Designing a minibinder against a VgrG/Pvc8 family protein

The surface covered by this binder consists of an exposed β-strand edge, the hydrophobic side chains beside it and several surrounding loops. It belongs to a contractile injection system protein of the VgrG/Pvc8 family from Pseudostreptobacillus hongkongensis. The 64-residue minibinder pairs its first strand with that edge and rests its helix against the neighbouring surface. None of these binders was made or assayed, so all structures and binding effects are computed.

The target, possibly a single domain of the protein: MLNKNIFVILNGLELKGLEILELEIRAKYNMRTNLLGIFEIESNEFKKLENNLCQKNVKFEIKNKEQNIFQGIIKEVICENLSDTRVVLRLEAIDSTYVLDEECKNRIYQDTNISYKTIVEDILKNRGINYHISKSFDKKIDKIFYQNETDWKFLVRISSYIGEPIFITTEGVILFGSDNIYNVESVKENVI

The starting binder: MSAELVLIYRGGKWFLELSVSAEPDGPPDVQEEVEIDIDDDKEEYAEVVKKYNKKAEEVKKKNS

This is the structural model for those sequences.
Amino acid sequence: MLNKNIFVILNGLELKGLEILELEIRAKYNMRTNLLGIFEIESNEFKKLENNLCQKNVKFEIKNKEQNIFQGIIKEVICENLSDTRVVLRLEAIDSTYVLDEECKNRIYQDTNISYKTIVEDILKNRGINYHISKSFDKKIDKIFYQNETDWKFLVRISSYIGEPIFITTEGVILFGSDNIYNVESVKENVI
Amino acid sequence: MSAELVLIYRGGKWFLELSVSAEPDGPPDVQEEVEIDIDDDKEEYAEVVKKYNKKAEEVKKKNS
């Protein structure tokens, strides 16, 4: 009944003959948003997706009707034959902003005329990532910041330095600061 | 402070769990789980996020 309107999509390919057995989509302050899922799929439909699962950065989406309830990339899949005709998939996925946590980068921010907002915008520019930044980030930096870590780890560190959390919506929108986090309209605007 | 939202499918039902703790690694000060109808209007998830955010702010005020 509930699964009639739920669609699971791999790199734009809707999976047919799939049943959700268990699902958890967990979003926590200062953490990547992740999905853990257990699915059962018909073996013939599984064969259609095997090549997609071997690709890098396989896009994984779950929709209810037209609304995304998760958008991200597959991190791990474990497949077990249940029978000649059924396969169980144990899947882990991570939010679509994972690129921020892939590669260590080296940066230095020492101009005390810039704000924390300027640093966030500099890191996120041209990445195709939607974000909203709280006014508390308008404050000018008060020390030198060296980055020798992933962009994600650095963003968490500077946000924590000014006492603000980061939250990643299931749609991959990054919300900087607790007052953004409780702003439903900004989250809703970025679903589409 | 730490806050967490979990969307859960288990036993053929959908649930939404909110956890808020004053200490990032401590036990939750507030923990709620509510069964939801995932087939509800397109705004269902957004309204739950709004409720979650309000609860998180309330915990922040109590602990500030």

Each round mutates the baseline, meaning the best design so far, and its mutations carry forward only if the modelled interface improves. Target residues are always identified as such; all others belong to the binder.

Round 1. What happens when Leu5, in the first strand, is mutated to Met? Prediction: The modelled interface is about the same. Both residues form a backbone hydrogen bond with target Ala27, and methionine also reaches target Phe167. Elsewhere the helix gains contact with target Tyr182 and Val184 but loses it with target Gln67 and Ile181, so gains and losses may cancel. Leu5 stays.

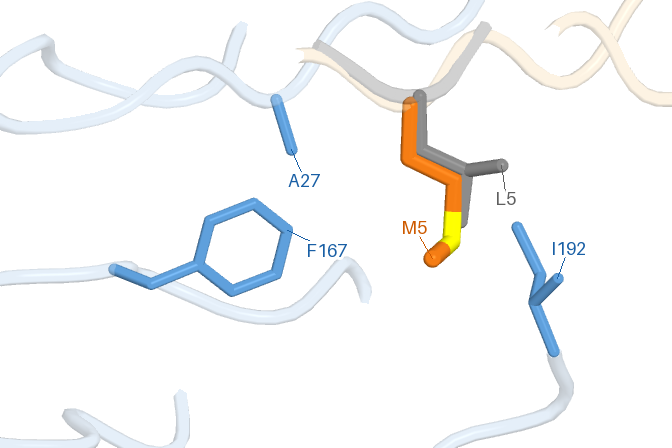
Leu5 to Met, with the old side chain in gray, the new one in orange and target Ala27, Phe167 and Ile192 in blue. These views use one predicted model apiece and draw its polar contacts as dashes; the discussion ignores those that don't recur across predictions.

Round 2. How does the design respond to Asp40 to Glu in a loop, together with Tyr45 to Asp in the helix? Prediction: There is no appreciable change in the modelled interface. Asp40 only grazes target Lys65, and Glu40 has no stable partner. Neither tyrosine nor aspartate at position 45 holds a contact, which probably explains why so different a side chain is tolerated. Neither mutation is kept.

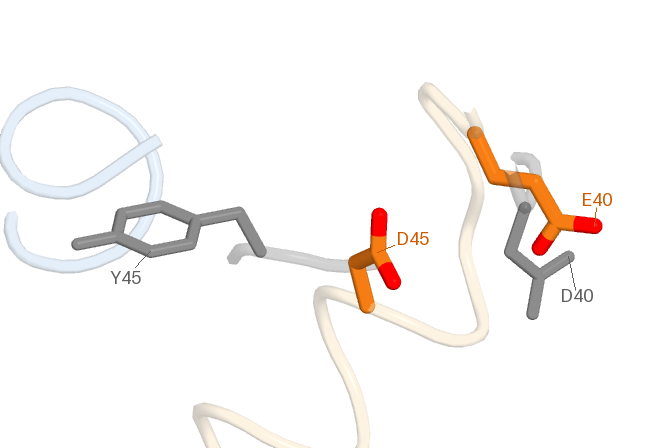
Tyr45 to Asp and Asp40 to Glu, with the old binder laid onto the new pose and no target residue near enough to draw.

Round 3. What follows from Leu7 to Met in the first strand and Tyr45 to Val in the helix? Prediction: The modelled interface holds level. Leu7 lies against target Ile25 and Ile69. Methionine keeps the backbone bond to target Ile25, but its side chain meets target Ile69 and Ile192, and Val45 also touches the latter. This looks like an even exchange of hydrophobic contacts, and the baseline stands.

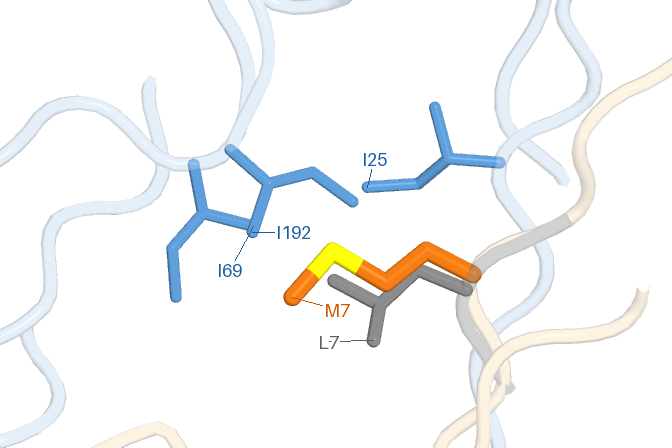
Leu7 to Met, with target Ile25, Ile69 and Ile192.

Round 4. What is the effect of Tyr9 to Glu, further along the first strand? Prediction: The modelled interface deteriorates. Tyrosine covers target Ile20, Leu21 and Leu23, whereas glutamate keeps only the packing and backbone bond with target Leu23. Strand pairing survives here, so the likely cost is placing a charge where a broad ring covered a hydrophobic patch. Some helix contacts disappear as well. Tyr9 is retained.

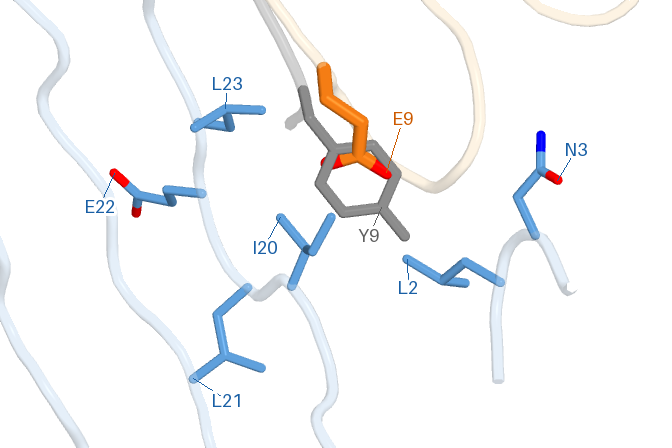
Tyr9 to Glu, with target residues including Ile20, Leu21 and Leu23.

Round 5. What if Tyr9 to Leu is combined with the loop mutation Ile38 to Asn? Prediction: With this pair, the modelled interface deteriorates. Leucine still meets target Ile20 and Leu23 but misses target Leu21. Asn38 gives up isoleucine's contact with target Ile6 and its backbone hydrogen bond to target Asn64. Reduced hydrophobic coverage at either site could be responsible, and both mutations are dropped.

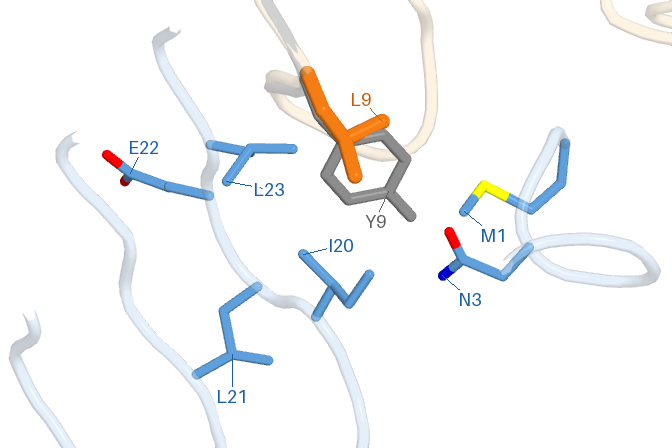
Tyr9 to Leu, with target residues including Asn3, Ile20, Leu21 and Leu23.

Round 6. How does Ala3 to Phe, early in the first strand, affect the design? Prediction: It leaves the modelled interface much as it was. Like alanine, phenylalanine touches target Tyr29 and pairs with its backbone. The larger ring finds no additional partner, suggesting that extra bulk has little to offer here. Ala3 remains.

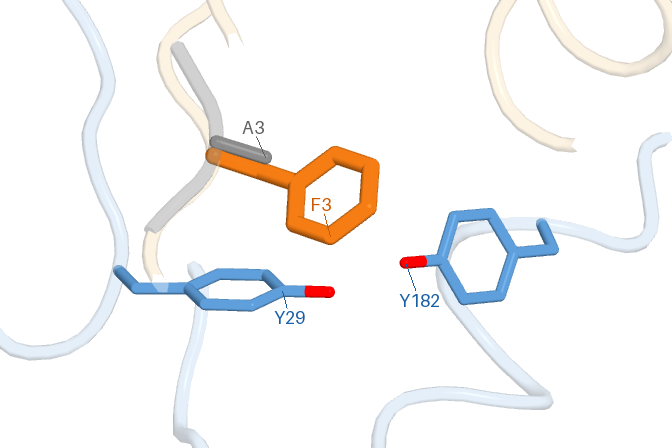
Ala3 to Phe, with target Tyr29 and Tyr182.

Round 7. What comes of Leu7 to Val in the first strand, along with Lys42 to Pro in the helix? Prediction: The modelled interface improves. Valine keeps both backbone and side-chain contact with target Ile25 while releasing target Ile69. Position 42 switches from target Gln67 to target Asn64, and Tyr9 and Asp39 gain contacts with target Asn3. Valine generally suits strands and proline can stabilize the start of a helix, so either might help, but their effects are not separated. Both enter the baseline.

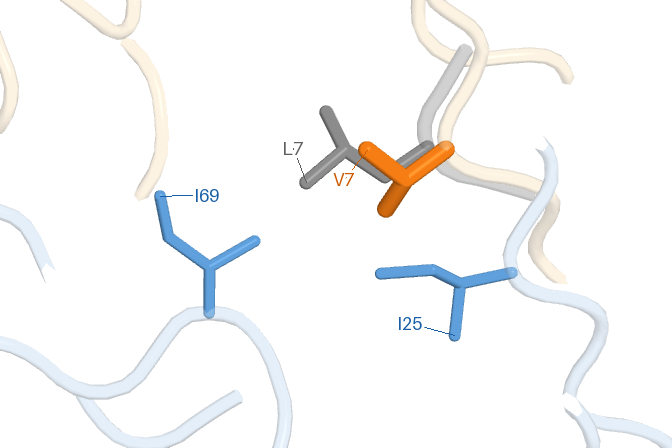
Leu7 to Val, with target Ile25 and Ile69.

Round 8. How do Tyr9 to Lys and Tyr45 to Leu fare together? Prediction: Against the new baseline, the modelled interface deteriorates. Lysine hydrogen-bonds to target Asn3 and the backbone of target Ile20, but loses the ring's packing against target Leu21 and Leu23. Position 45 goes from marginal contact to none that lasts. Position 9 is the likelier cause, given round 4, although this pair cannot prove it. Neither mutation carries forward.

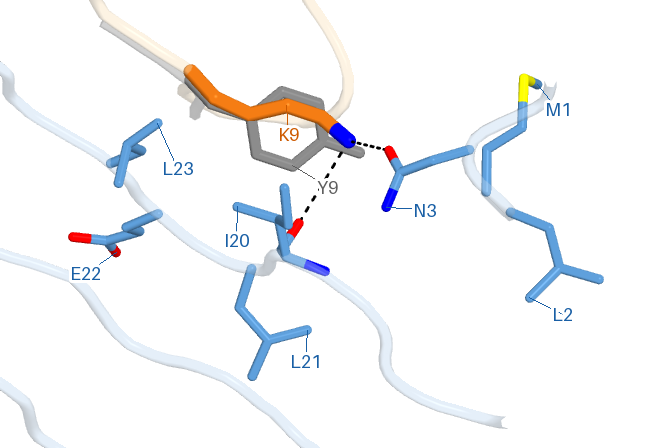
Tyr9 to Lys, with target residues including Asn3, Ile20, Leu21 and Leu23.

Round 9. What results from Ser2 to Asn in the first strand, with Tyr45 to Leu and Asn53 to Leu in the helix? Prediction: This combination improves the modelled interface. Asn53 touches target Tyr182 and hydrogen-bonds to the backbone of target Ile181; leucine instead settles against target Phe167 and Ile181. Positions 2 and 45 only brush the target before and after. A better hydrophobic match at position 53 is plausible, though not tested alone. All three mutations are kept.

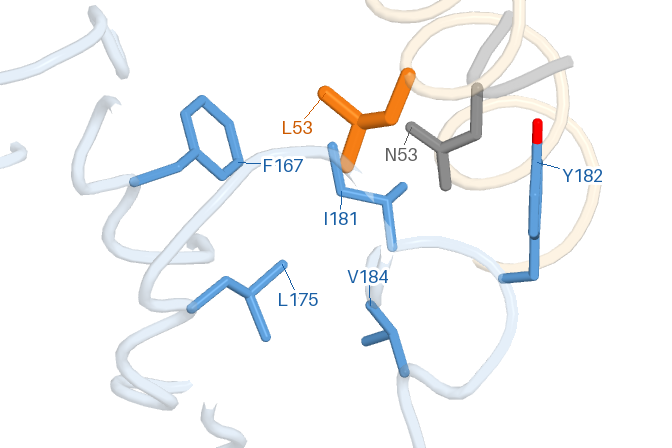
Asn53 to Leu, with target Phe167, Leu175, Ile181, Tyr182 and Val184.

Round 10. What happens with Met1 to Val at the terminus, plus Glu4 to Tyr and Val7 to Tyr in the first strand? Prediction: The modelled interface deteriorates sharply. Val1 scarcely reaches target Tyr29, on which methionine rested, and Tyr4 loses glutamate's salt bridge to target Arg26. Tyr7 keeps its hold on target Ile25 and adds packing and a hydrogen bond with target Ile192, yet Tyr9 and Asp39 lose contacts with target Asn3. The missing charge pair, the shorter terminal side chain or the bulk at position 7 could each contribute. All are discarded.

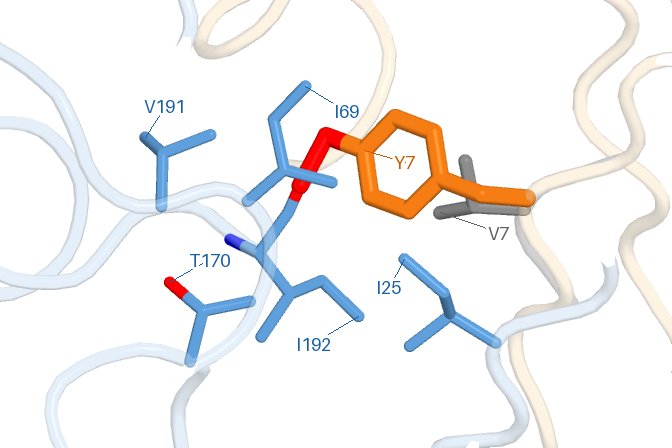
Val7 to Tyr, with target residues including Ile25, Ile69 and Ile192.

Round 11. How does the design respond to Met1 to Glu, with Leu45 to Met and Lys54 to Leu in the helix? Prediction: A large deterioration of the modelled interface follows. Met45 and Leu54 replace glancing contacts with packing against target Ile192 and Tyr182, respectively. However, Glu1 nearly loses target Tyr29, and the first strand sheds contacts with target Arg26, Glu24 and Asn3. Round 10 also replaced Met1, which casts suspicion on that position without isolating it. The baseline is unchanged.

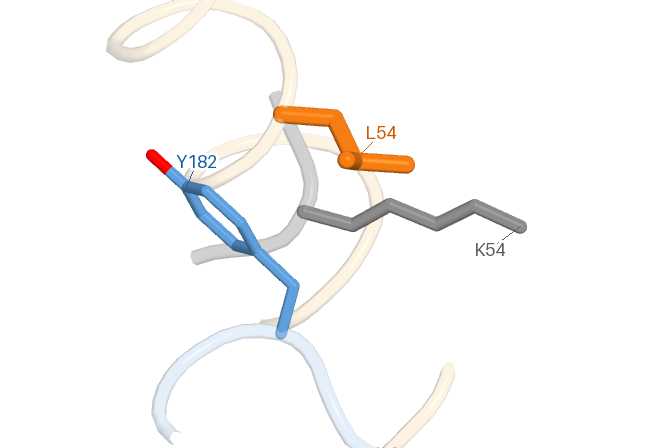
Lys54 to Leu, with target Tyr182.

Round 12. What does Glu57 to Asp do, late in the helix? Prediction: On this single mutation, the modelled interface improves. Aspartate preserves the hydrogen bond to target Ser178 and the packing against target Ser178 and Asp179, and adds a hydrogen bond to the latter's backbone. Nearby, Lys60 trades its hydrogen bond to target Ser178 for packing against target Glu164, Pro165 and Ser178. The charge is unchanged, so the shorter side chain probably lets the helix fit these loops more closely. Asp57 joins the baseline.

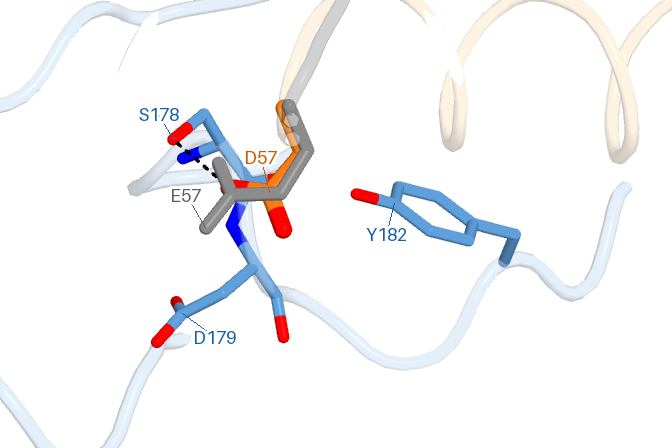
Glu57 to Asp, with target Ser178, Asp179 and Tyr182.

Round 13. What follows from Asn2 to Trp in the first strand and Pro42 to Gly in the helix? Prediction: The modelled interface deteriorates. Asparagine touches target Lys28, and tryptophan extends this to target Tyr29 and Asn30. Glycine, however, loses proline's contacts with target Asn64 and Gln67, while Met1, Val7 and Tyr9 each lose some packing. A more flexible helix start or a strand displaced by the large ring could explain the result. Asn2 and Pro42 stay.

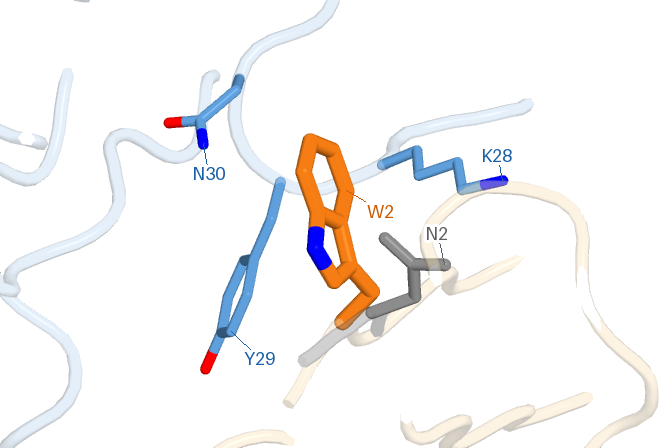
Asn2 to Trp, with target Lys28, Tyr29 and Asn30.

Round 14. What is the effect of the loop mutation Asp40 to Glu on its own? Prediction: The modelled interface is essentially unchanged. Aspartate skims target Lys4 and Asn5, whereas the longer glutamate forms a salt bridge with target Lys4. Such a pair may gain little if it competes with water and restrains flexible side chains. Asp40 remains in the baseline.

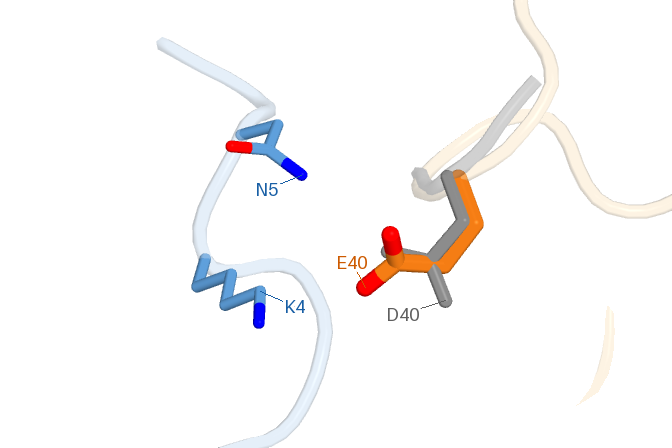
Asp40 to Glu, with target Lys4 and Asn5.

Round 15. How do the helix mutations Ala46 to Trp, Lys50 to Tyr and Lys54 to Thr fare? Prediction: Together they make the modelled interface deteriorate. Tryptophan reaches target Thr169, Glu171 and Val184, where alanine hardly made contact. Both lysines lay against target Tyr182, but Tyr50 moves to target Ile181 and Thr54 only grazes it. Asp57 also loses its bond to the backbone of target Asp179. The new bulk may unseat the helix, or the lysines may simply be missed. None of these mutations is kept.

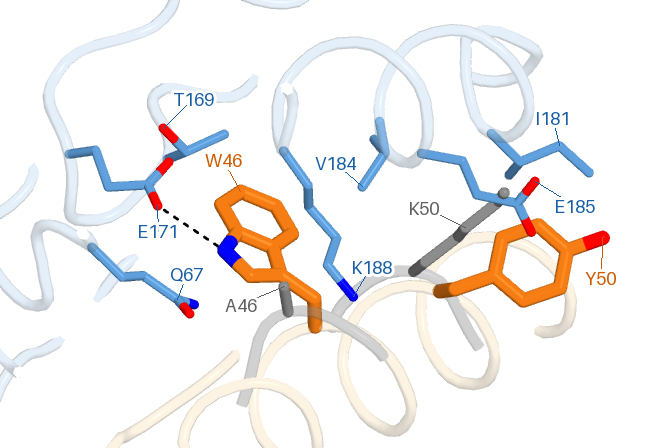
Ala46 to Trp and Lys50 to Tyr, with target residues including Thr169, Glu171, Ile181 and Val184.

Round 16. What comes of Ile8 to Gln in the first strand, with Leu45 to Phe and Lys61 to Ala in the helix? Prediction: The modelled interface stays about level. Gln8 gains a hydrogen bond to target Glu24 where isoleucine had little contact, position 45 exchanges target Ile69 for target Gln67, and Ala61 loses a faint contact with target Asp179. These apparently peripheral changes bring no net benefit, so the baseline stands.

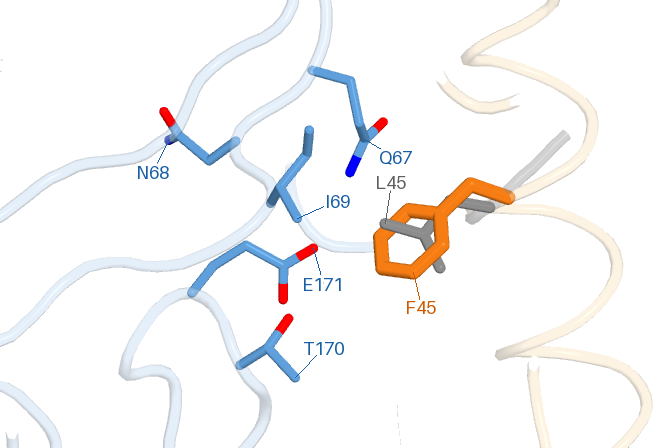
Leu45 to Phe, with target residues including Gln67, Ile69 and Thr170.

The best design is the one from round 12. It carries Ser2 to Asn, Leu7 to Val, Lys42 to Pro, Tyr45 to Leu, Asn53 to Leu and Glu57 to Asp. Its modelled interface is greatly improved over the start and is predicted with confidence.

Its sequence: MNAELVVIYRGGKWFLELSVSAEPDGPPDVQEEVEIDIDDDPEELAEVVKKYLKKADEVKKKNS

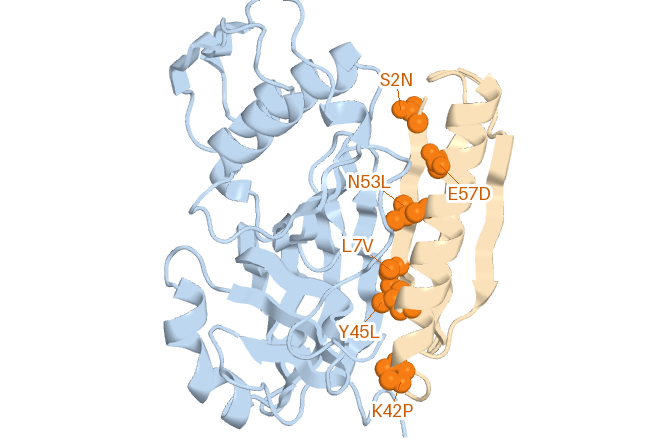
The whole final complex, with the target in pale blue, the binder in pale orange and side chains that differ from the start as orange spheres.

For this target, the predictions favor a strand whose positions 3, 5, 7 and 9 pair with the backbone of target Tyr29, Ala27, Ile25 and Leu23. Position 9 does best with tyrosine, which spans target Ile20, Leu21 and Leu23, supported by Trp14 from the second strand. Compact valine at position 7 and leucine at position 5 supply hydrophobic contact with target Ile25 and Phe167. Met1 against target Tyr29 and the acidic Glu4 opposite target Arg26 also seem worth preserving, though neither was mutated alone.

Beyond the strand, the favored design holds the target loop around Asn3 with Asp39, places Pro42 against target Asn64 and Gln67, and sets hydrophobic Leu53 against target Phe167 and Tyr182. The long side chains of Lys50 and Lys54 also rest on target Tyr182. A short acidic residue at position 57, beside target Ser178 and Asp179, is the only gain traced to a single mutation.

The predictions argue against charged or smaller replacements for Tyr9. More tentatively, because these came in combinations, they disfavor glycine at position 42 and large aromatic residues at positions 2, 4, 7, 46 and 50. An added salt bridge or hydrophobic contact is not enough by itself to improve the modelled interface, so each new contact should be weighed against what it displaces.